Mutating a nanobody against Endonuclease V

Our target was Endonuclease V from Candidatus Verstraetearchaeota: MFNIEKAINAQILISRKIIEKKLEKEPKTICGMDISYKNDFGYGVAVILSYPDLKLIDVVITKKKPPIPYLPTFLGFREIPFLFELIKKAKSDLYIINGHGICHPRRCGIATHFGVCFNVPTIGIAKKLIKGFKLVNDNVLFNNEIVGKKYKNFYISIGNLITLEDAFNIIKNCTKYSLPEPLRLAHNISKNISRDDKNE

We started from this nanobody: EVQLQASGGGLVQAGGSLRLSCAASRSIDEFVYAGWYRQAPGKQRELVASIYAGGSTIYPDSVKGRFAISRDNAENTVYLQMNSLKPEDTAVYYCNTDAPADGEFWGQGTQVTVSS

Modelled complex:
Amino acid sequence: MFNIEKAINAQILISRKIIEKKLEKEPKTICGMDISYKNDFGYGVAVILSYPDLKLIDVVITKKKPPIPYLPTFLGFREIPFLFELIKKAKSDLYIINGHGICHPRRCGIATHFGVCFNVPTIGIAKKLIKGFKLVNDNVLFNNEIVGKKYKNFYISIGNLITLEDAFNIIKNCTKYSLPEPLRLAHNISKNISRDDKNE
Amino acid sequence: EVQLQASGGGLVQAGGSLRLSCAASRSIDEFVYAGWYRQAPGKQRELVASIYAGGSTIYPDSVKGRFAISRDNAENTVYLQMNSLKPEDTAVYYCNTDAPADGEFWGQGTQVTVSS
């Protein structure tokens, strides 16, 4: 059974391992990851593009039963099994995850959870703030700390191994429509597959 | 900008076959998604086949086993092979693609009419 107290303790331990540092060089590849759900299954998709020219490199797809239902602030425990399968085949210099990074009550949104556990640079992208976070001019604040930035209709926070400044600049350069391109494509593919898969 | 030209429709008797083509104005190597949809008069547009980068395909039950989507990167073309056609397959057929930075594009429709 899912134990909330153990989950909170794990998130706190993970958050203490976050490394915020500038990228030493621009990433050559960026990967967007998203999961959509239909019935008892989740459909995880990773899309890898070259950066900054945004050429298609690969698309990786996985189908799994999620281990728990959705629980607010515990998304990582629902989705890490999907991201684990995806990263086996989807190697990239930087990962853009649908969900928050440090913009989370315990500084451990899915992008941080993934980035720390797999020791990779990650950025979290989410359309809504969690209760208790404030938006002041385009900065997201929690406990007097800047933990994210608003860009267009979404929020950017670091996950791991990146600075907010570098994350913001990369997201600007790969957002052509309403989402960063690798994430837009991953989202659309995952929704299409989840809708079109009639069995299981 | 990507331009898509759909062709290959026409009149065919029930039980017959047609092959639709969706020719792109540029290389299709970048397409993460290509699909065929159809719309009969008074009905909503519906998916009939899709193909993703990596080769995965999806078909609704109404056409599974009869239709096959494919892509030919050398010819910059996505195909829909339609076999064992039924009068219920009568519709305007549209192709649709999605690619990084370029986004989603739709071709003009091509009419398929299946007579009894």

We judged binding from computed models of the complex, so no structure or outcome was measured. Residues are numbered sequentially along each chain, without an antibody numbering scheme.

The site combined a target helix bearing Arg184, Leu185, Ile189 and Ile193 with nearby strands and loops. The nanobody's Val32 in CDR1, Tyr52 in CDR2 and Pro100 in CDR3 met hydrophobic side chains there. Its Asp98 formed a salt bridge with Arg184, and its CDR3 backbone hydrogen-bonded to the target's Tyr177 and Glu181.

We began with p.Asp29Thr in CDR1 and p.Ala101Val in CDR3, and according to the prediction, this design bound better than the start. Val101 kept alanine's backbone hydrogen bonds and added contact with the target's Leu54 and Lys176, while Thr29 only grazed target Leu56. The extra nonpolar contact plausibly helped, though the mutations were not separated. Both were carried forward.

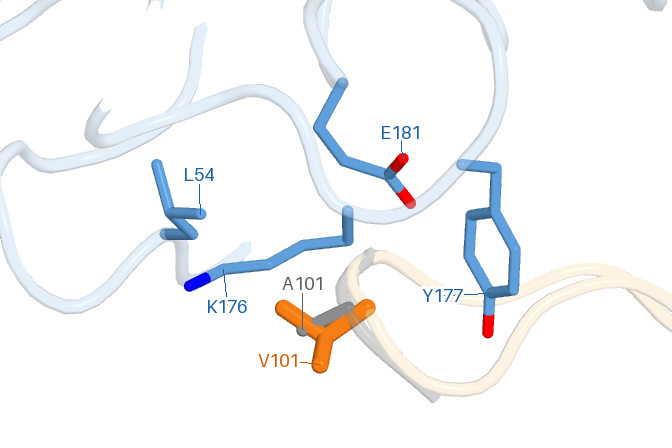
Here is p.Ala101Val beside target Leu54, Lys176, Tyr177 and Glu181, with the old side chain gray, the new one orange and the target blue. The close-ups each come from a single predicted structure, whose polar contacts are dashed; some don't hold up in repeat predictions, and the text doesn't count them.

With p.Ala53Tyr in CDR2 and p.Gly103Phe in CDR3 installed, the nanobody was expected to be a far inferior binder to the best design so far. No reliable placement emerged. Ala53 had rested against the target's Val59, and Gly103 had made a backbone hydrogen bond to Tyr177, so either spot may have lacked room for a ring.

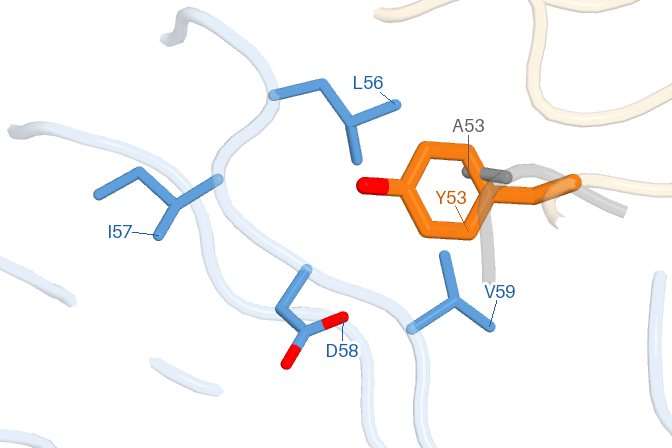
This shows p.Ala53Tyr near target Leu56, Ile57, Asp58 and Val59.

The design with p.Ile58His in CDR2 and p.Ala99Val in CDR3 behaved in the model as an improved binder, and we kept both mutations. Histidine lay against the target's Asp196, as isoleucine had, and position 99 remained peripheral. A polar ring may suit an acidic neighbor, but the contacts offered no clear explanation.

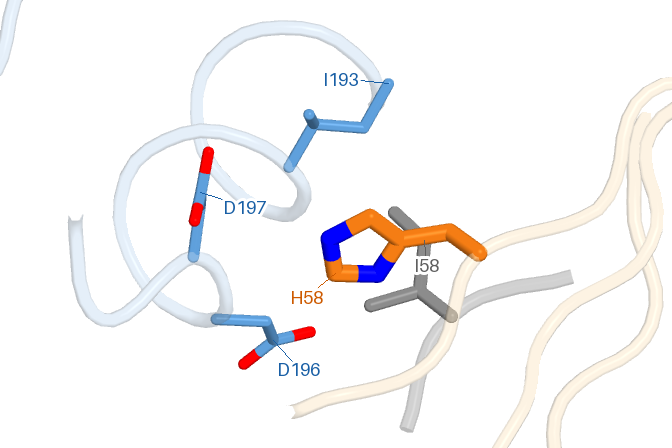
Here p.Ile58His appears with target Ile193, Asp196 and Asp197.

By the model's reckoning, p.Val101Leu made a weaker binder than the best design so far. Leucine still reached the target's Leu54, but exchanged valine's packing against Lys176 for a backbone hydrogen bond. The compact, branched valine apparently fitted this spot better.

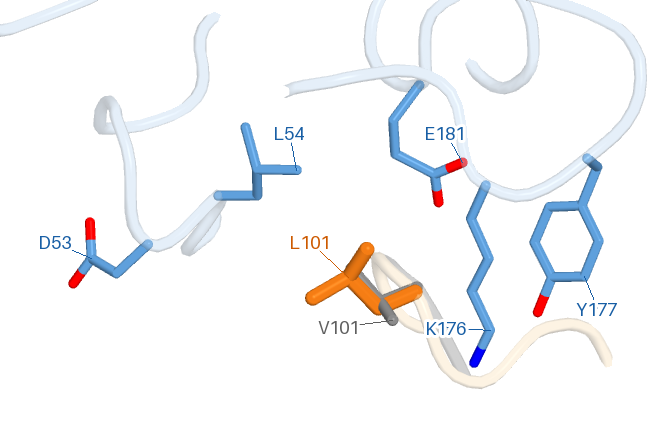
We see p.Val101Leu among target Leu54, Lys176, Tyr177 and Glu181.

For p.His58Leu with p.Val101Phe, predicted binding deteriorated. Leu58 traded the target's Asp196 for Ile193 and Asp197. Phe101 gained packing against Glu181 but lost the backbone hydrogen bond to Tyr177, and its neighbor Pro100 lost target Leu49 and Leu56. The ring may have displaced the loop, although position 58 could share the blame.

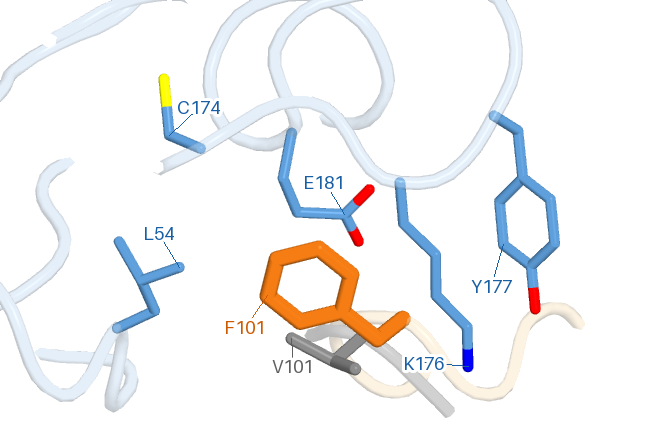
This is p.Val101Phe near target Leu54, Lys176, Tyr177 and Glu181.

What p.Tyr52Lys did to predicted binding was weaken it sharply. Tyrosine had covered the target's Ile61, Ile189 and Ile193, whereas the lysine design could not be positioned with any certainty. A flexible, charged side chain was probably a poor partner for three isoleucines.

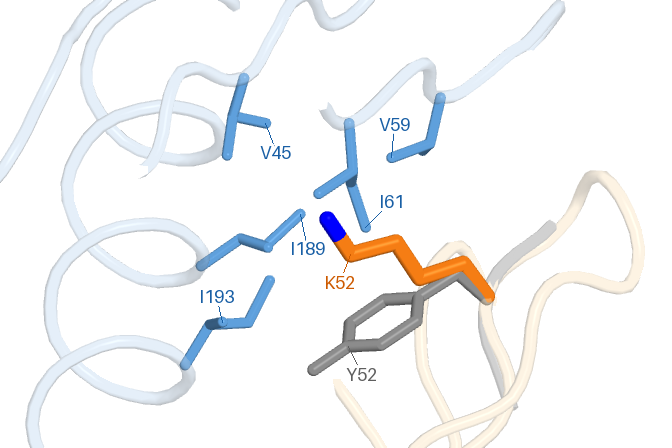
Here p.Tyr52Lys is laid onto the earlier design's pose, near target Ile61, Ile189 and Ile193.

According to the prediction, p.Ser56Phe in CDR2 with p.Asp102Glu in CDR3 bound better than the best design so far, and both stayed. Serine had merely brushed the target's Ile61, while phenylalanine lay against both Ile61 and Ile193, probably burying more hydrophobic surface. Either acid at 102 made only slight contact with Tyr177. The gain came despite the loss of the nanobody's Asp98 salt bridge.

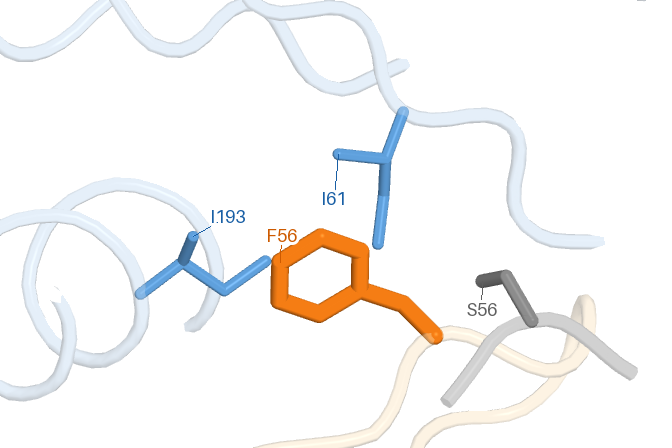
This shows p.Ser56Phe with target Ile61 and Ile193.

With p.Tyr52His and p.Gly54Val installed in CDR2, the nanobody was predicted to be a much poorer binder, and its position on the target became uncertain. Histidine offered a smaller, more polar ring to the target's isoleucines, and valine added bulk where glycine had skimmed Asp58 and Val59. Either could have been responsible.

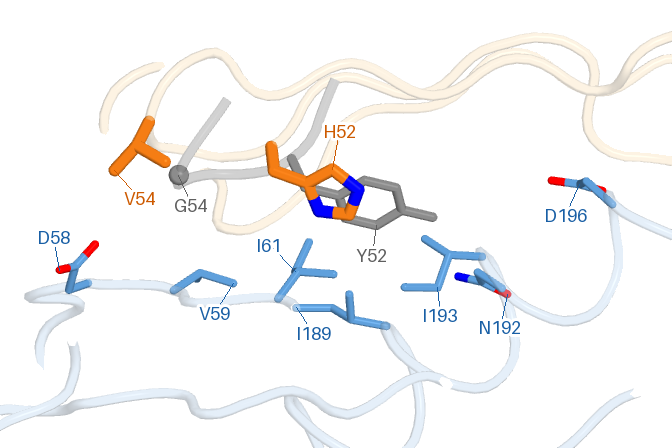
Here are p.Tyr52His and p.Gly54Val near target Asp58, Val59, Ile61, Ile189 and Ile193.

The design combining p.Ala53Ile and p.Pro100Val behaved in the model as a severely compromised binder, with no dependable arrangement of the complex. Isoleucine may have crowded the target's Val59. Removing proline also took away a rigid ring that had nestled among target Leu49, Leu56 and Leu185. We could not separate the two effects.

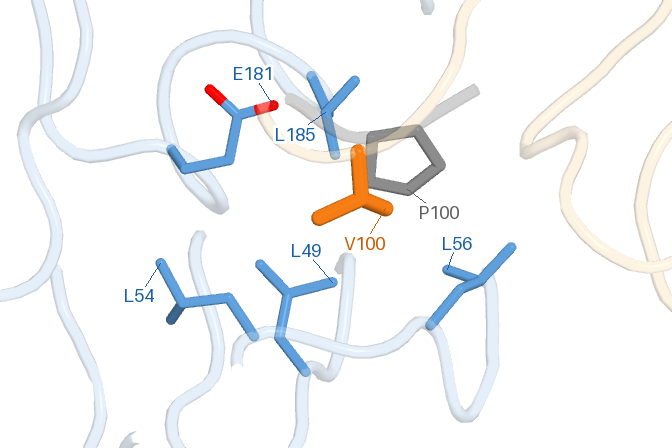
We see p.Pro100Val among target Leu49, Leu56 and Leu185.

By the model's reckoning, p.Tyr52Phe with p.Phe56Ile gave a far weaker binder than the best design so far. Phe52 lacked the hydroxyl but still met the target's isoleucines, while Ile56 held Ile61 and lost Ile193. The nanobody's His58 also lost its packing and hydrogen bond with target Asp196. The Asp98 salt bridge returned, evidently without compensating.

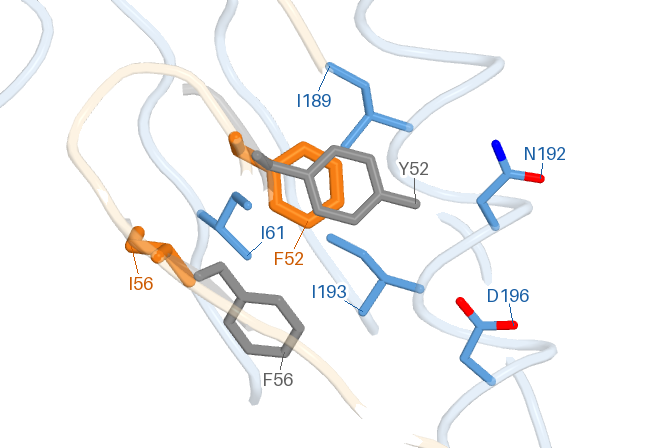
This shows p.Tyr52Phe and p.Phe56Ile near target Ile61, Ile189 and Ile193.

For p.Tyr52Phe with p.Val101Gly, computed binding fell steeply. Phe52 again reached the isoleucines, but glycine gave up all of valine's packing and the backbone hydrogen bond to target Tyr177. That loss could suffice as an explanation. Phe52 was never tried alone, so the value of tyrosine's hydroxyl stayed unresolved.

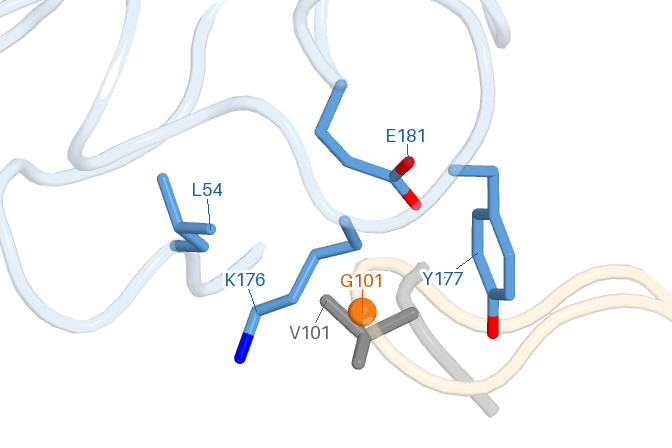
Here is p.Val101Gly beside target Leu54, Lys176, Tyr177 and Glu181.

What p.Tyr33Gly in CDR1 did to predicted binding was strengthen it, and we carried it forward. Neither residue made steady contact with the target, so the effect was presumably indirect. The nanobody's His58 moved from target Asp196 to Ile193, and Asp98 regained Arg184, though framework Asp61 came near the like-charged Asp196. Removing the ring may have let the loops settle differently.

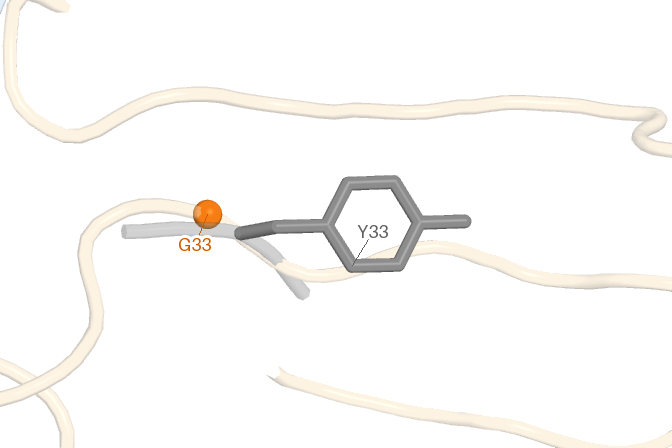
This is p.Tyr33Gly, with no target residue close enough to be drawn.

According to the prediction, p.Val99Ser with p.Glu102Asp bound about as well as the best design so far, which we retained. Ser99 added a backbone hydrogen bond to the target's Arg184, and Asp102 kept glutamate's backbone bond to Tyr177. Because these bonds used the main chain, the side chains may have mattered little.

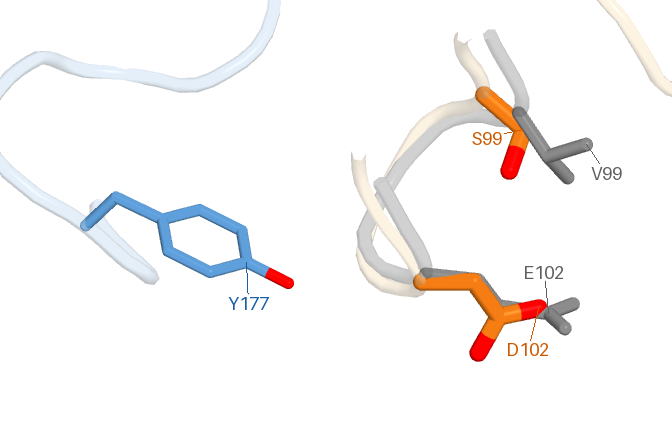
Here p.Val99Ser and p.Glu102Asp appear with target Tyr177.

With p.Phe56Leu installed, the nanobody was expected to be an inferior binder. Like isoleucine earlier, leucine reached the target's Ile61 but missed Ile193. This single mutation supported the idea that the aromatic ring helped by spanning both.

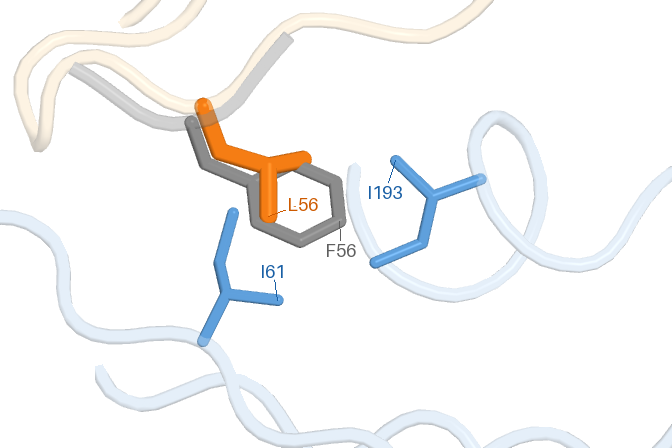
We see p.Phe56Leu beside target Ile61 and Ile193.

The p.Pro100His design behaved in the model as a badly compromised binder and found no convincing placement. A larger, polar ring probably fitted poorly among the target's Leu49, Leu56 and Leu185, and the loop also lost proline's rigidity.

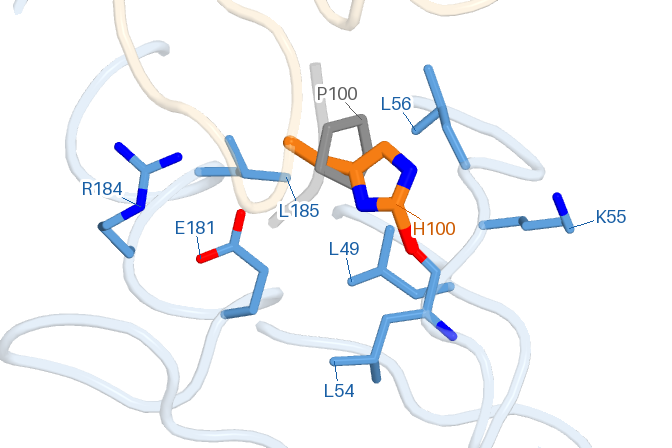
This shows p.Pro100His among target Leu49, Leu56 and Leu185.

The best design overall carried p.Asp29Thr, p.Tyr33Gly, p.Ser56Phe, p.Ile58His, p.Ala99Val, p.Ala101Val and p.Asp102Glu. It had a confidently modelled interface and was predicted to bind far better than the start.

Its sequence was: EVQLQASGGGLVQAGGSLRLSCAASRSITEFVGAGWYRQAPGKQRELVASIYAGGFTHYPDSVKGRFAISRDNAENTVYLQMNSLKPEDTAVYYCNTDVPVEGEFWGQGTQVTVSS

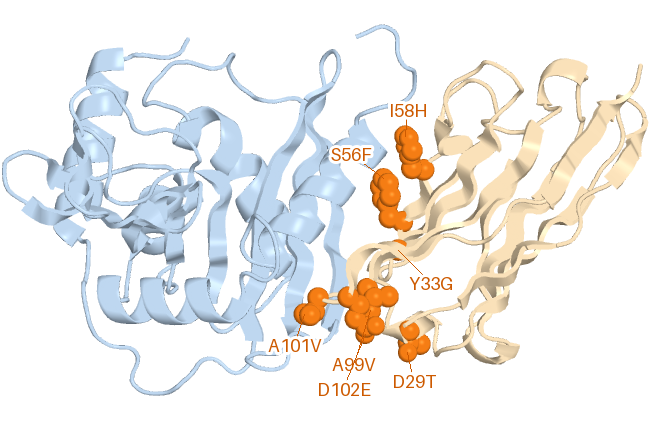
The whole final complex shows the target pale blue, the nanobody pale orange, and side chains that differ from the start as orange spheres.

So what did this target want? The predictions favored well-fitted hydrophobic contact in two places. In CDR2, Tyr52 and Phe56 set aromatic rings against the target's Ile61, Ile189 and Ile193. In CDR3, Pro100 sat among the target's leucines, while a compact Val101 met Leu54 and Lys176, its backbone bonding to Tyr177 and Glu181. The nanobody's Val32, never varied, also covered target Leu56, Leu185 and Ile189. Glycine was preferred to tyrosine at nanobody position 33, and positions 99 and 102 tolerated modest changes. The Asp98 salt bridge came and went without tracking the outcome.

The predictions argued against lysine at nanobody position 52, histidine at 100, and leucine at 56 or 101. With less certainty, because those mutations came in pairs, they also discouraged replacing Tyr52 with other rings, removing the side chain at 101, or adding bulk at 53, 54, 101 or 103.